Editing a nanobody against UPF0235 protein H6Q46_301

The target was the bacterial UPF0235 protein H6Q46_301: MNQKKNLQANLEAPKTITLEIRAHESGVTFPVIVQPRSKKNGVVGFSEGALKVKVTAPPVEGAANEALIELLSQTLRIRKSNIEILKMKTSRRKLIHCKGISVNEMKSFIKIIEP

The starting nanobody, numbered sequentially like the target, was: EVQLLESGGGLVQAGDSLRLSCAASGRTSRIGGMGWFRQAPGKEREFVAAINFIDGDTYYADSVKGRFTISRDNAKNTVYLQMNSLKPEDTAIYYCAALRFLIEGLITVPRGYQYWGQGTQVTVSS

Here is the predicted structure of the unmutated complex.
């Protein structure tokens, strides 16, 4: 019985979290990984539970942060004033808070990028 | 929620022009762009034209470049498709669609569009 359940668990690969979304105040939080010095700004995809983005800005923290907020504002169609960086876990990995967008809207966003 | 209403379809002769309209209503402030797709019987839905609401850039399928023009009336949340020099191959149901999210490379493909109209028939006889 225990061996059969363990085998079934191994055969049913655990669901990986594409993006670690959490409801927070009137919006959501999620981690972002920023790739600086790119040819153009854009969403790249998902990596390690985070939204991966590229920006043209150099890896100077203020410039990269401004480019990130601008990219998220245009991509998600929300005001820059509704986007803040809650925590900078590394120079490239940041925890983002977006007001005015729901968990369900963010799930729709994920499906559009990786159907 | 966003509702899209197409109008302007009909039956015309080859060489004629038609102008399609798409009016958006509801929560339109977050629309990032709008476009037109078409589907002929037995075929996949294909991209026709789109406009990015942020920078005003326009996109066209190769088969319609130079003949079709997409435009936007910002005051009315309405986009238009001016279709000139129509050919029998343009016969299809034309769908208006709207982008909730602006993601590079997805403005020309159906999966990028969250809101869809009911479609309007365009028939071009030879």
């Amino acid at each position: 019985m225990n061996q059969k359940k363990n085998l079934q668990a191994n055969l049913e690969a655990p669901k990986t979290i594409t993006l670690e979304i959490r409801a927070h105040e009137s919006g959501v939080t999620f981690p972002v990984i920023v790739q600086p010095r790119s040819k153009k700004n854009g969403v790249v995809g998902f990596s390690e539970g985070a939204l991966k983005v590229k920006v043209t800005a150099p890896p100077v923290e203020g410039a990269a942060n401004e480019a990130l907020i601008e990219l998220l504002s245009q991509t998600l169609r929300i005001r820059k004033s509704n986007i803040e960086i809650l925590k900078m876990k590394t120079s490239r990995r940041k925890l983002i808070h977006c007001k005015g967008i729901s968990v369900n809207e963010m799930k729709s966003f994920i499906k559009i990028i990786e159907p | 929620e966003v509702q899209l209403l197409e109008s302007g379809g009909g039956l015309v002769q080859a060489g004629d022009s038609l102008r399609l309209s798409c009016a958006a209503s509801g929560r339109t402030s977050r629309i990032g762009g709008m476009g037109w797709f078409r589907q002929a019987p037995g075929k996949e839905r294909e991209f026709v034209a789109a406009i990015n609401f942020i920078d005003g850039d326009t996109y066209y399928a190769d088969s319609v470049k130079g003949r079709f023009t997409i435009s936007r009336d910002n005051a009315k949340n309405t986009v238009y498709l001016q279709m000139n020099s129509l050919k029998p191959e343009d016969t299809a149901i034309y769908y208006c669609a709207a982008l909730r999210f602006l993601i590079e490379g997805l403005i020309t493909v159906p999966r990028g569009y969250q809101y869809w109209g009911q479609g309007t028939q365009v028939t071009v006889s030879s």

All structures and changes in binding described here were computed, not measured.

1. S29E and I31D put acids into the binder's CDR1, replacing residues that only grazed target R77. For binding, the pair was predicted to be detrimental, so the starting design stayed as the baseline. E29 found no lasting partner and D31 still only grazed R77, while binder F101 traded its contact with target S108 for target I101. Neither acid formed a salt bridge, so there was probably little to repay any loss of water around the new charges.

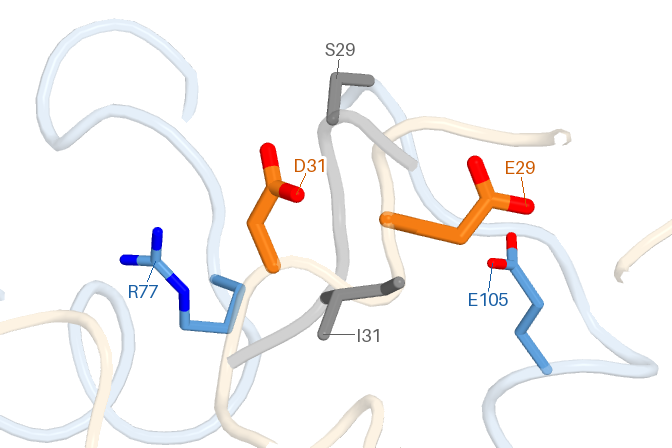
S29E and I31D near target R77 and E105, with the old binder overlaid on the new pose, old side chains in gray, new ones in orange and target residues in blue. Here and below, any dashes link polar atoms that lie close in one sampled model; a bond that most other predictions lack is treated as absent in the text.

2. F101Y and L102M changed CDR3, where F101 lay against target L76, E105, S108, F109 and I112, and L102 made a backbone-to-backbone hydrogen bond with target T75. The variant was expected to bind far less strongly and was dropped. It could not be placed reliably on the target. A hydroxyl may fit poorly in the largely hydrophobic site around the ring, although the methionine could also have contributed.

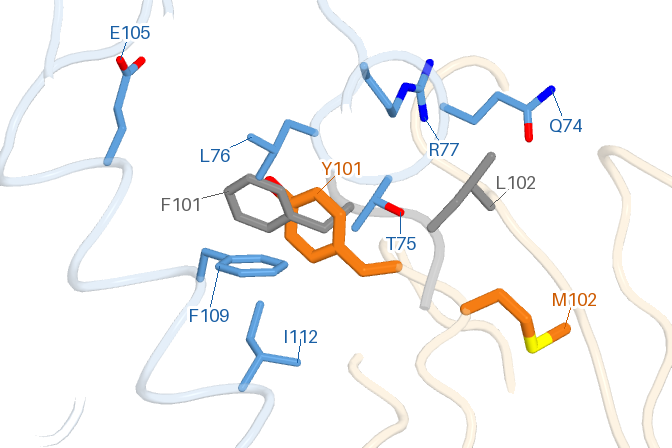
F101Y and L102M beside target T75, L76, E105, F109 and I112.

3. I54L, R100Q, F101P and L102V altered those same positions along with I54 in CDR2, which rested on target R77, and R100 in CDR3, which hydrogen-bonded to the target L76 backbone and formed a salt bridge with target E105. The prediction placed this variant far below the baseline. No dependable binding mode emerged. Losing a positive charge and an aromatic ring while constraining the loop with proline offered several plausible causes.

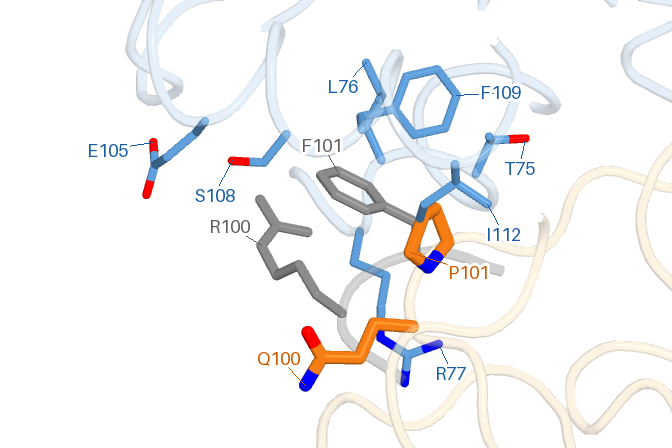
F101P and R100Q with target L76, R77, E105, F109 and I112.

4. S29W, G32W, L102E and I103W came together. Binder S29 and G32 had skimmed target R77, L102 had held the target T75 backbone, and I103 in CDR3 had nestled against target F109, I112 and I113. Predicted affinity fell sharply relative to the baseline. The complex was too uncertain to read contacts from, but the bulky tryptophans may have crowded the interface.

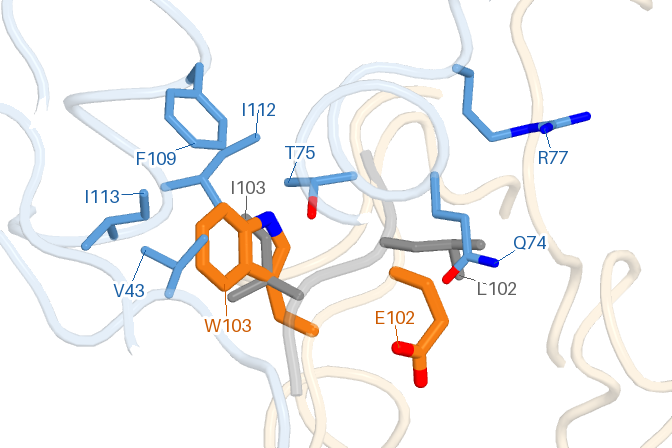
I103W and L102E, overlaid on the earlier design's pose, near target T75, F109, I112 and I113.

5. R30K and L102H replaced the leucine bonded to target T75 and a CDR1 arginine that engaged both the target G100 backbone and the charge of target E105. Following these edits, the binder was modelled to bind more weakly. H102 kept the backbone bond, which needs no particular side chain. K30 kept the salt bridge but lost G100, and packing also lapsed between binder F101 and target S108 and between binder E104 and target K40. Lysine's single amino group probably served separate partners less well than arginine's broad guanidinium.

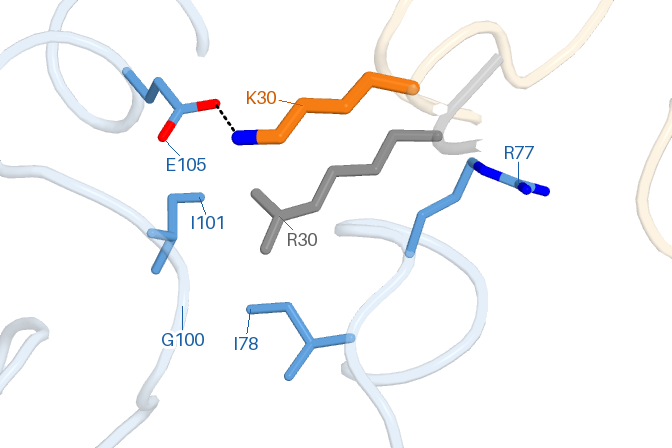
R30K beside target R77, I78, G100, I101 and E105.

6. F101M and L102A removed the ring lying on target L76, F109 and I112 and shortened the residue paired with target T75. The computed effect on binding was strongly detrimental. The binder had no well-defined position on the target. Flexible methionine may have been a poor substitute for a flat, rigid ring, though its effect could not be separated from alanine's.

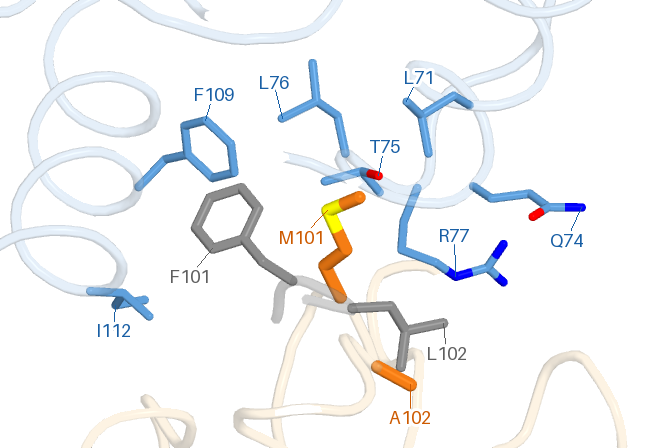
F101M and L102A, overlaid on the earlier design's pose, with target T75, L76, F109 and I112.

7. R111K and Q114R edited the far end of CDR3. Binder R111 had hydrogen-bonded to the target I112 backbone and leaned on target P115, while Q114 had no stable contact. The variant was predicted to bind much less strongly, leaving the starting design as the baseline. Binder K111 lost P115 but packed against target I112 and bonded to the backbones of target I112 and E114, and binder R114 bonded to target S108. These reasonable-looking contacts did not explain the drop.

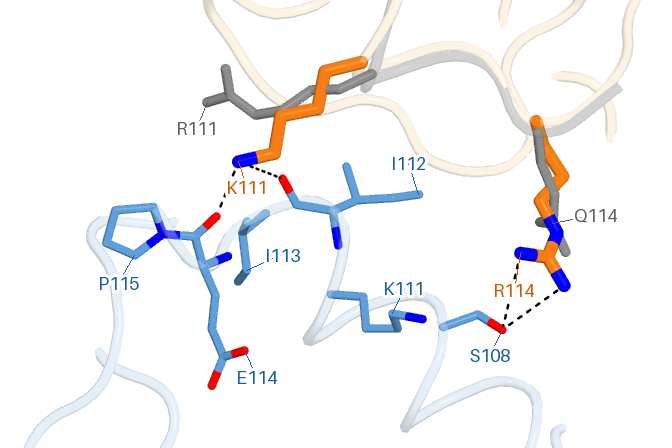
R111K and Q114R near target S108, I112, E114 and P115.

8. S29Q and G112W enlarged residues that lightly touched target R77 and I112, respectively. Modelling put the pair far below the baseline. It gave no trustworthy arrangement of the complex. There may have been too little room for tryptophan at that point in CDR3, although the glutamine was not tested separately.

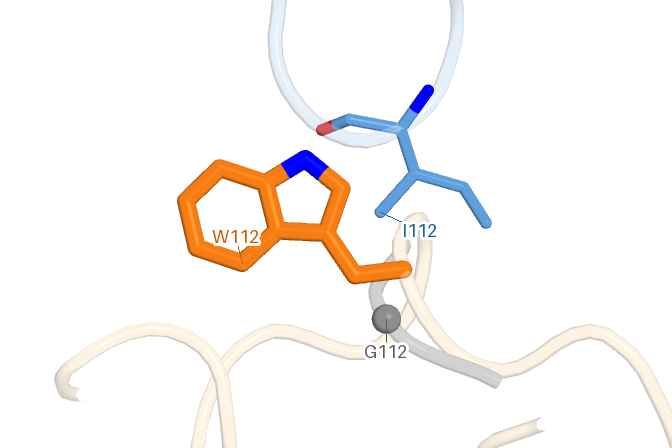
G112W next to target I112.

9. R30Y and F101Y replaced the arginine that held target G100 and E105 and the phenylalanine seated against target L76, F109 and I112. Computed affinity decreased greatly relative to the baseline. The binder's placement was uncertain. Tyrosine could not supply the charge for a salt bridge at position 30, which may have compounded the cost of a more polar ring at 101.

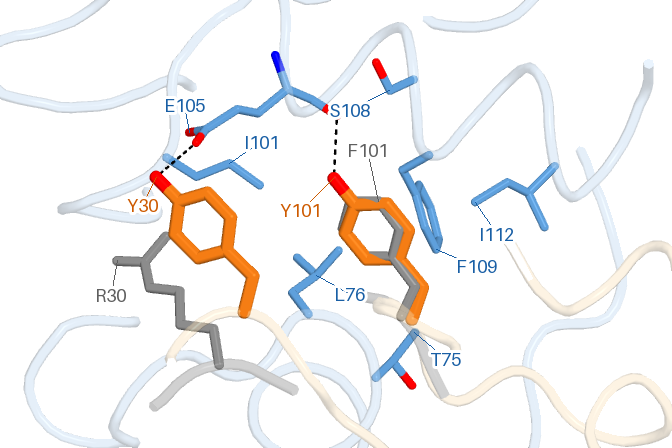
F101Y and R30Y with target L76, I101, E105, F109 and I112.

10. I103V and P110E trimmed the isoleucine touching target F109, I112 and I113 and replaced a CDR3 proline that had no lasting contact. With these edits, the binder was predicted to bind more strongly, and it became the baseline. V103 retained only target I113, and E110 found no steady partner. The contacts did not account for the gain, which might have come from a change in the loop's shape or flexibility.

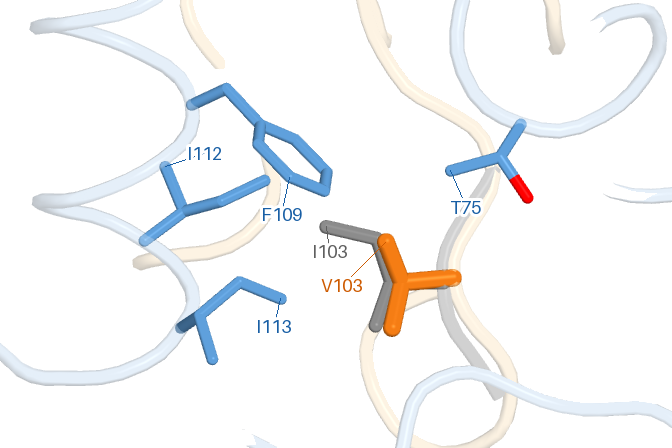
I103V beside target T75, F109, I112 and I113.

11. I54V, V103I, V109K and R111K were made on this new baseline. Binder I54 now lay on target Q74 and R77, V103 on target I113, and R111 on target P115 and the I112 backbone, while V109 had no regular partner. For predicted binding, the set was roughly neutral and was not kept. V54 preserved its contacts, I103 regained target F109 and I112, K109 stayed free, and binder K111 kept the backbone bond but lost P115. Target I112 also gained binder Q114 and lost binder L106. Gains and losses may simply have cancelled.

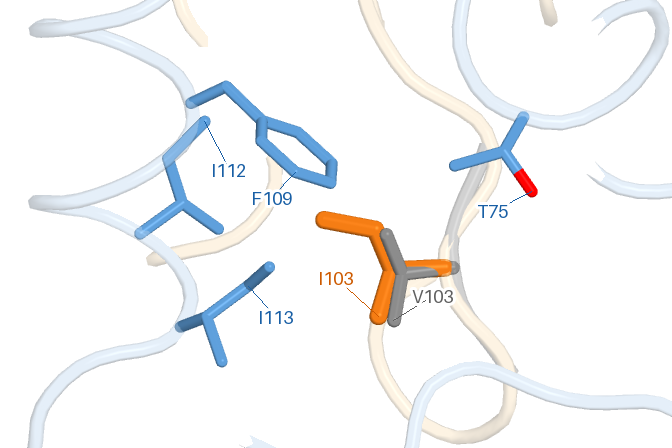
V103I beside target T75, F109, I112 and I113.

12. I54E and V103F put an acid where the binder met target Q74 and R77 and a ring where it met target I113. This variant was expected to bind far less strongly than the baseline. No reliable complex was obtained. As with tryptophan in step 4, an aromatic residue at 103 may have been too large, but losing hydrophobic packing at 54 was also a candidate.

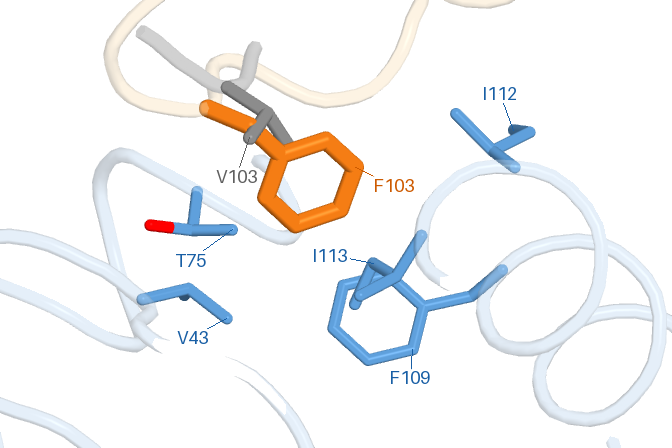
V103F among target V43, T75, F109, I112 and I113.

13. I54V, I107L, R111K and Q114R were combined next. Binder I54 had touched target Q74 and R77, I107 had no persistent contact, R111 had engaged target I112 and P115, and Q114 had brushed target I112. The calculation placed the variant above the baseline, and all four edits were carried forward. V54 kept only Q74, L107 stayed free, and R114 grazed target S108. Binder K111 packed against target I112 and bonded to the target I112 and E114 backbones, while binder I31 gained a backbone hydrogen bond to target R77. Since R111K and Q114R had fared badly in step 7, their effect seemed to depend on the surrounding sequence.

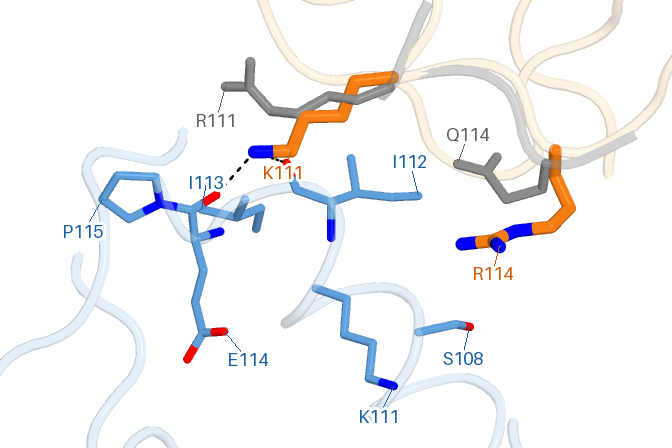
R111K and Q114R with target S108, I112, E114 and P115.

14. D55S and G112A changed a CDR2 acid with no stable contact and the CDR3 glycine that skimmed target I112. Predicted affinity increased, and this variant became the baseline. S55 remained free and A112 still only skimmed I112. Elsewhere, binder F101 regained packing against target E105, and binder E104 lost its salt bridge to target K40. Alanine may have steadied the loop, but the contacts did not reveal which edit helped.

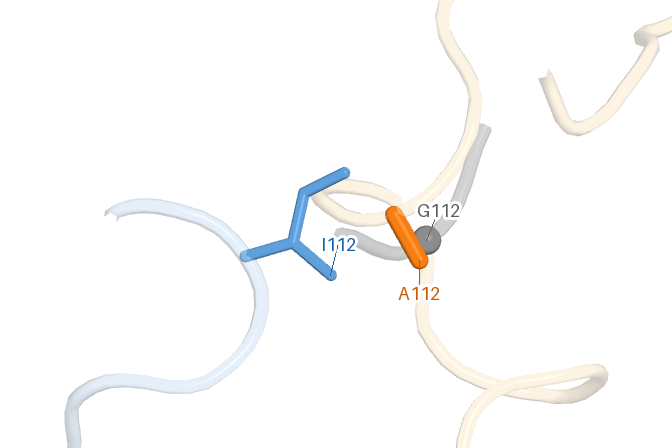
G112A next to target I112.

15. R30K and F101Y revisited the arginine bound to target G100 and E105 and the ring now surrounded by target L76, I101, E105, F109 and I112. Afterwards, the binder was modelled to bind much more weakly, so neither edit was kept. K30 lost both polar interactions and merely brushed target R77, I78 and G100. Y101 hydrogen-bonded to target S108 and the E105 backbone but stopped packing against target I101 and E105, while binder L106 and K111 lost their packing on target I112. The new hydrogen bonds apparently could not repay those losses.

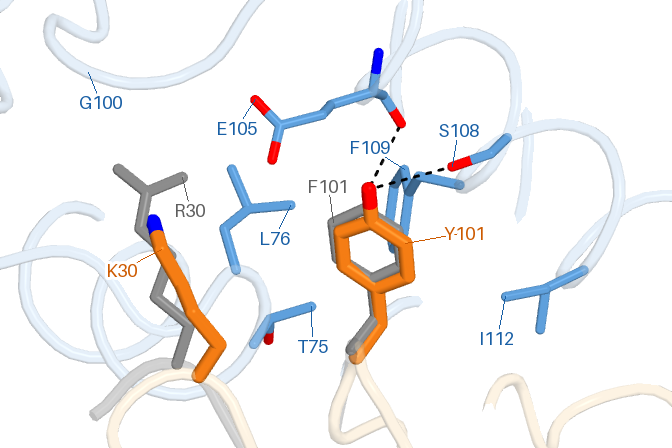
F101Y and R30K near target L76, G100, E105, S108, F109 and I112.

16. R100H, L102R, L106A and K111L reworked CDR3. Binder R100 had held target L76 and E105, L102 had paired with target T75, and L106 and K111 had rested on target I112, with the lysine also bonding to the target E114 backbone. The predicted effect on binding was severely detrimental. No convincing binding geometry remained, plausibly because polar anchors and hydrophobic cover were disturbed at once.

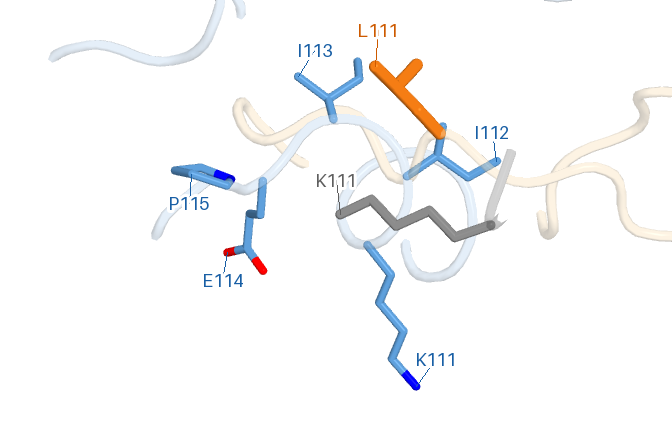
Binder K111L, overlaid on the earlier design's pose, near target I112, I113, E114 and P115.

17. L102I and K111E changed the residue paired with target T75 and reversed the charge of the lysine contacting target I112 and E114. The variant was predicted to bind far less strongly and was set aside. I102 kept the backbone bond and added packing on target R77, and binder E104 recovered its salt bridge with target K40. However, E111 only grazed target I112, and binder F101 lost target E105. Glutamate's side chain cannot donate a hydrogen bond to a backbone carbonyl, which made K111E the likelier cause, though it was not isolated.

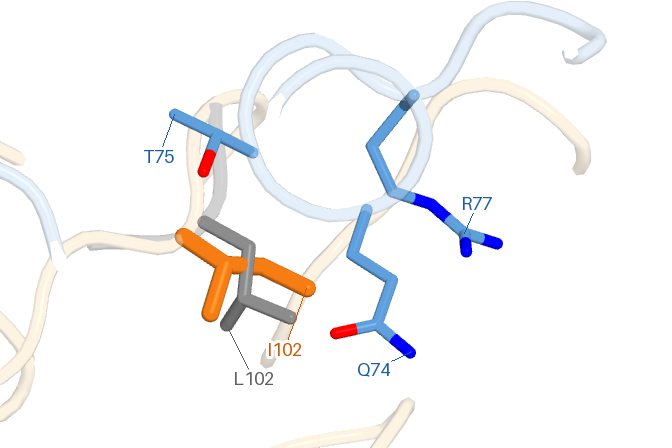
L102I beside target Q74, T75 and R77.

The best design was the one from step 14, carrying I54V, D55S, I103V, I107L, P110E, R111K, G112A and Q114R. It had a confidently modelled interface and was predicted to bind far better than the starting nanobody.

Its sequence was: EVQLLESGGGLVQAGDSLRLSCAASGRTSRIGGMGWFRQAPGKEREFVAAINFVSGDTYYADSVKGRFTISRDNAKNTVYLQMNSLKPEDTAIYYCAALRFLVEGLLTVEKAYRYWGQGTQVTVSS

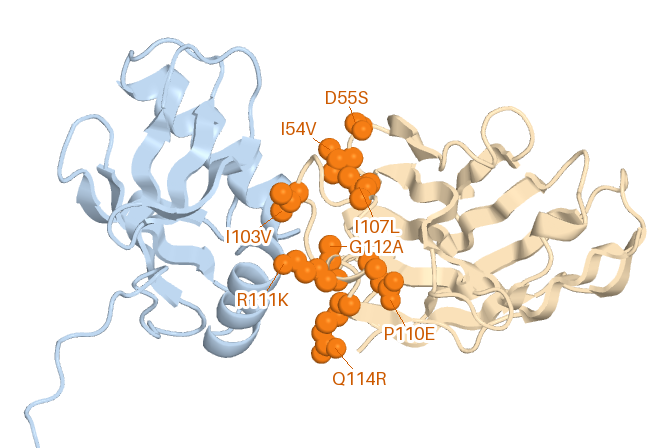
The whole final complex, with the target in pale blue, the binder in pale orange and side chains that differ from the start as orange spheres.

Overall, the predictions favored a hydrophobic CDR3 surface against the target helix bearing F109, I112 and I113. On the binder, that meant phenylalanine at 101, a modest aliphatic residue such as valine at 103, and leucine at 106. Around it, they favored arginines at binder 30 and 100, each pairing with target E105 and the target backbone, and lysine or arginine at binder 111 to donate hydrogen bonds to the backbone near the helix's end. Binder L102 supplied the backbone link to target T75, I31 bonded to target R77, and a small hydrophobic residue at 54 covered target Q74.

The predictions disfavored variants that replaced binder R30, R100, F101 or L102, put acids at 29, 31, 54 or 111, or added aromatic bulk at 103 or 112. Those edits always came in groups, so the blame on any one of them remained an inference. The predicted gains came from mostly modest changes around an intact core, and extra contacts alone were a poor guide to them.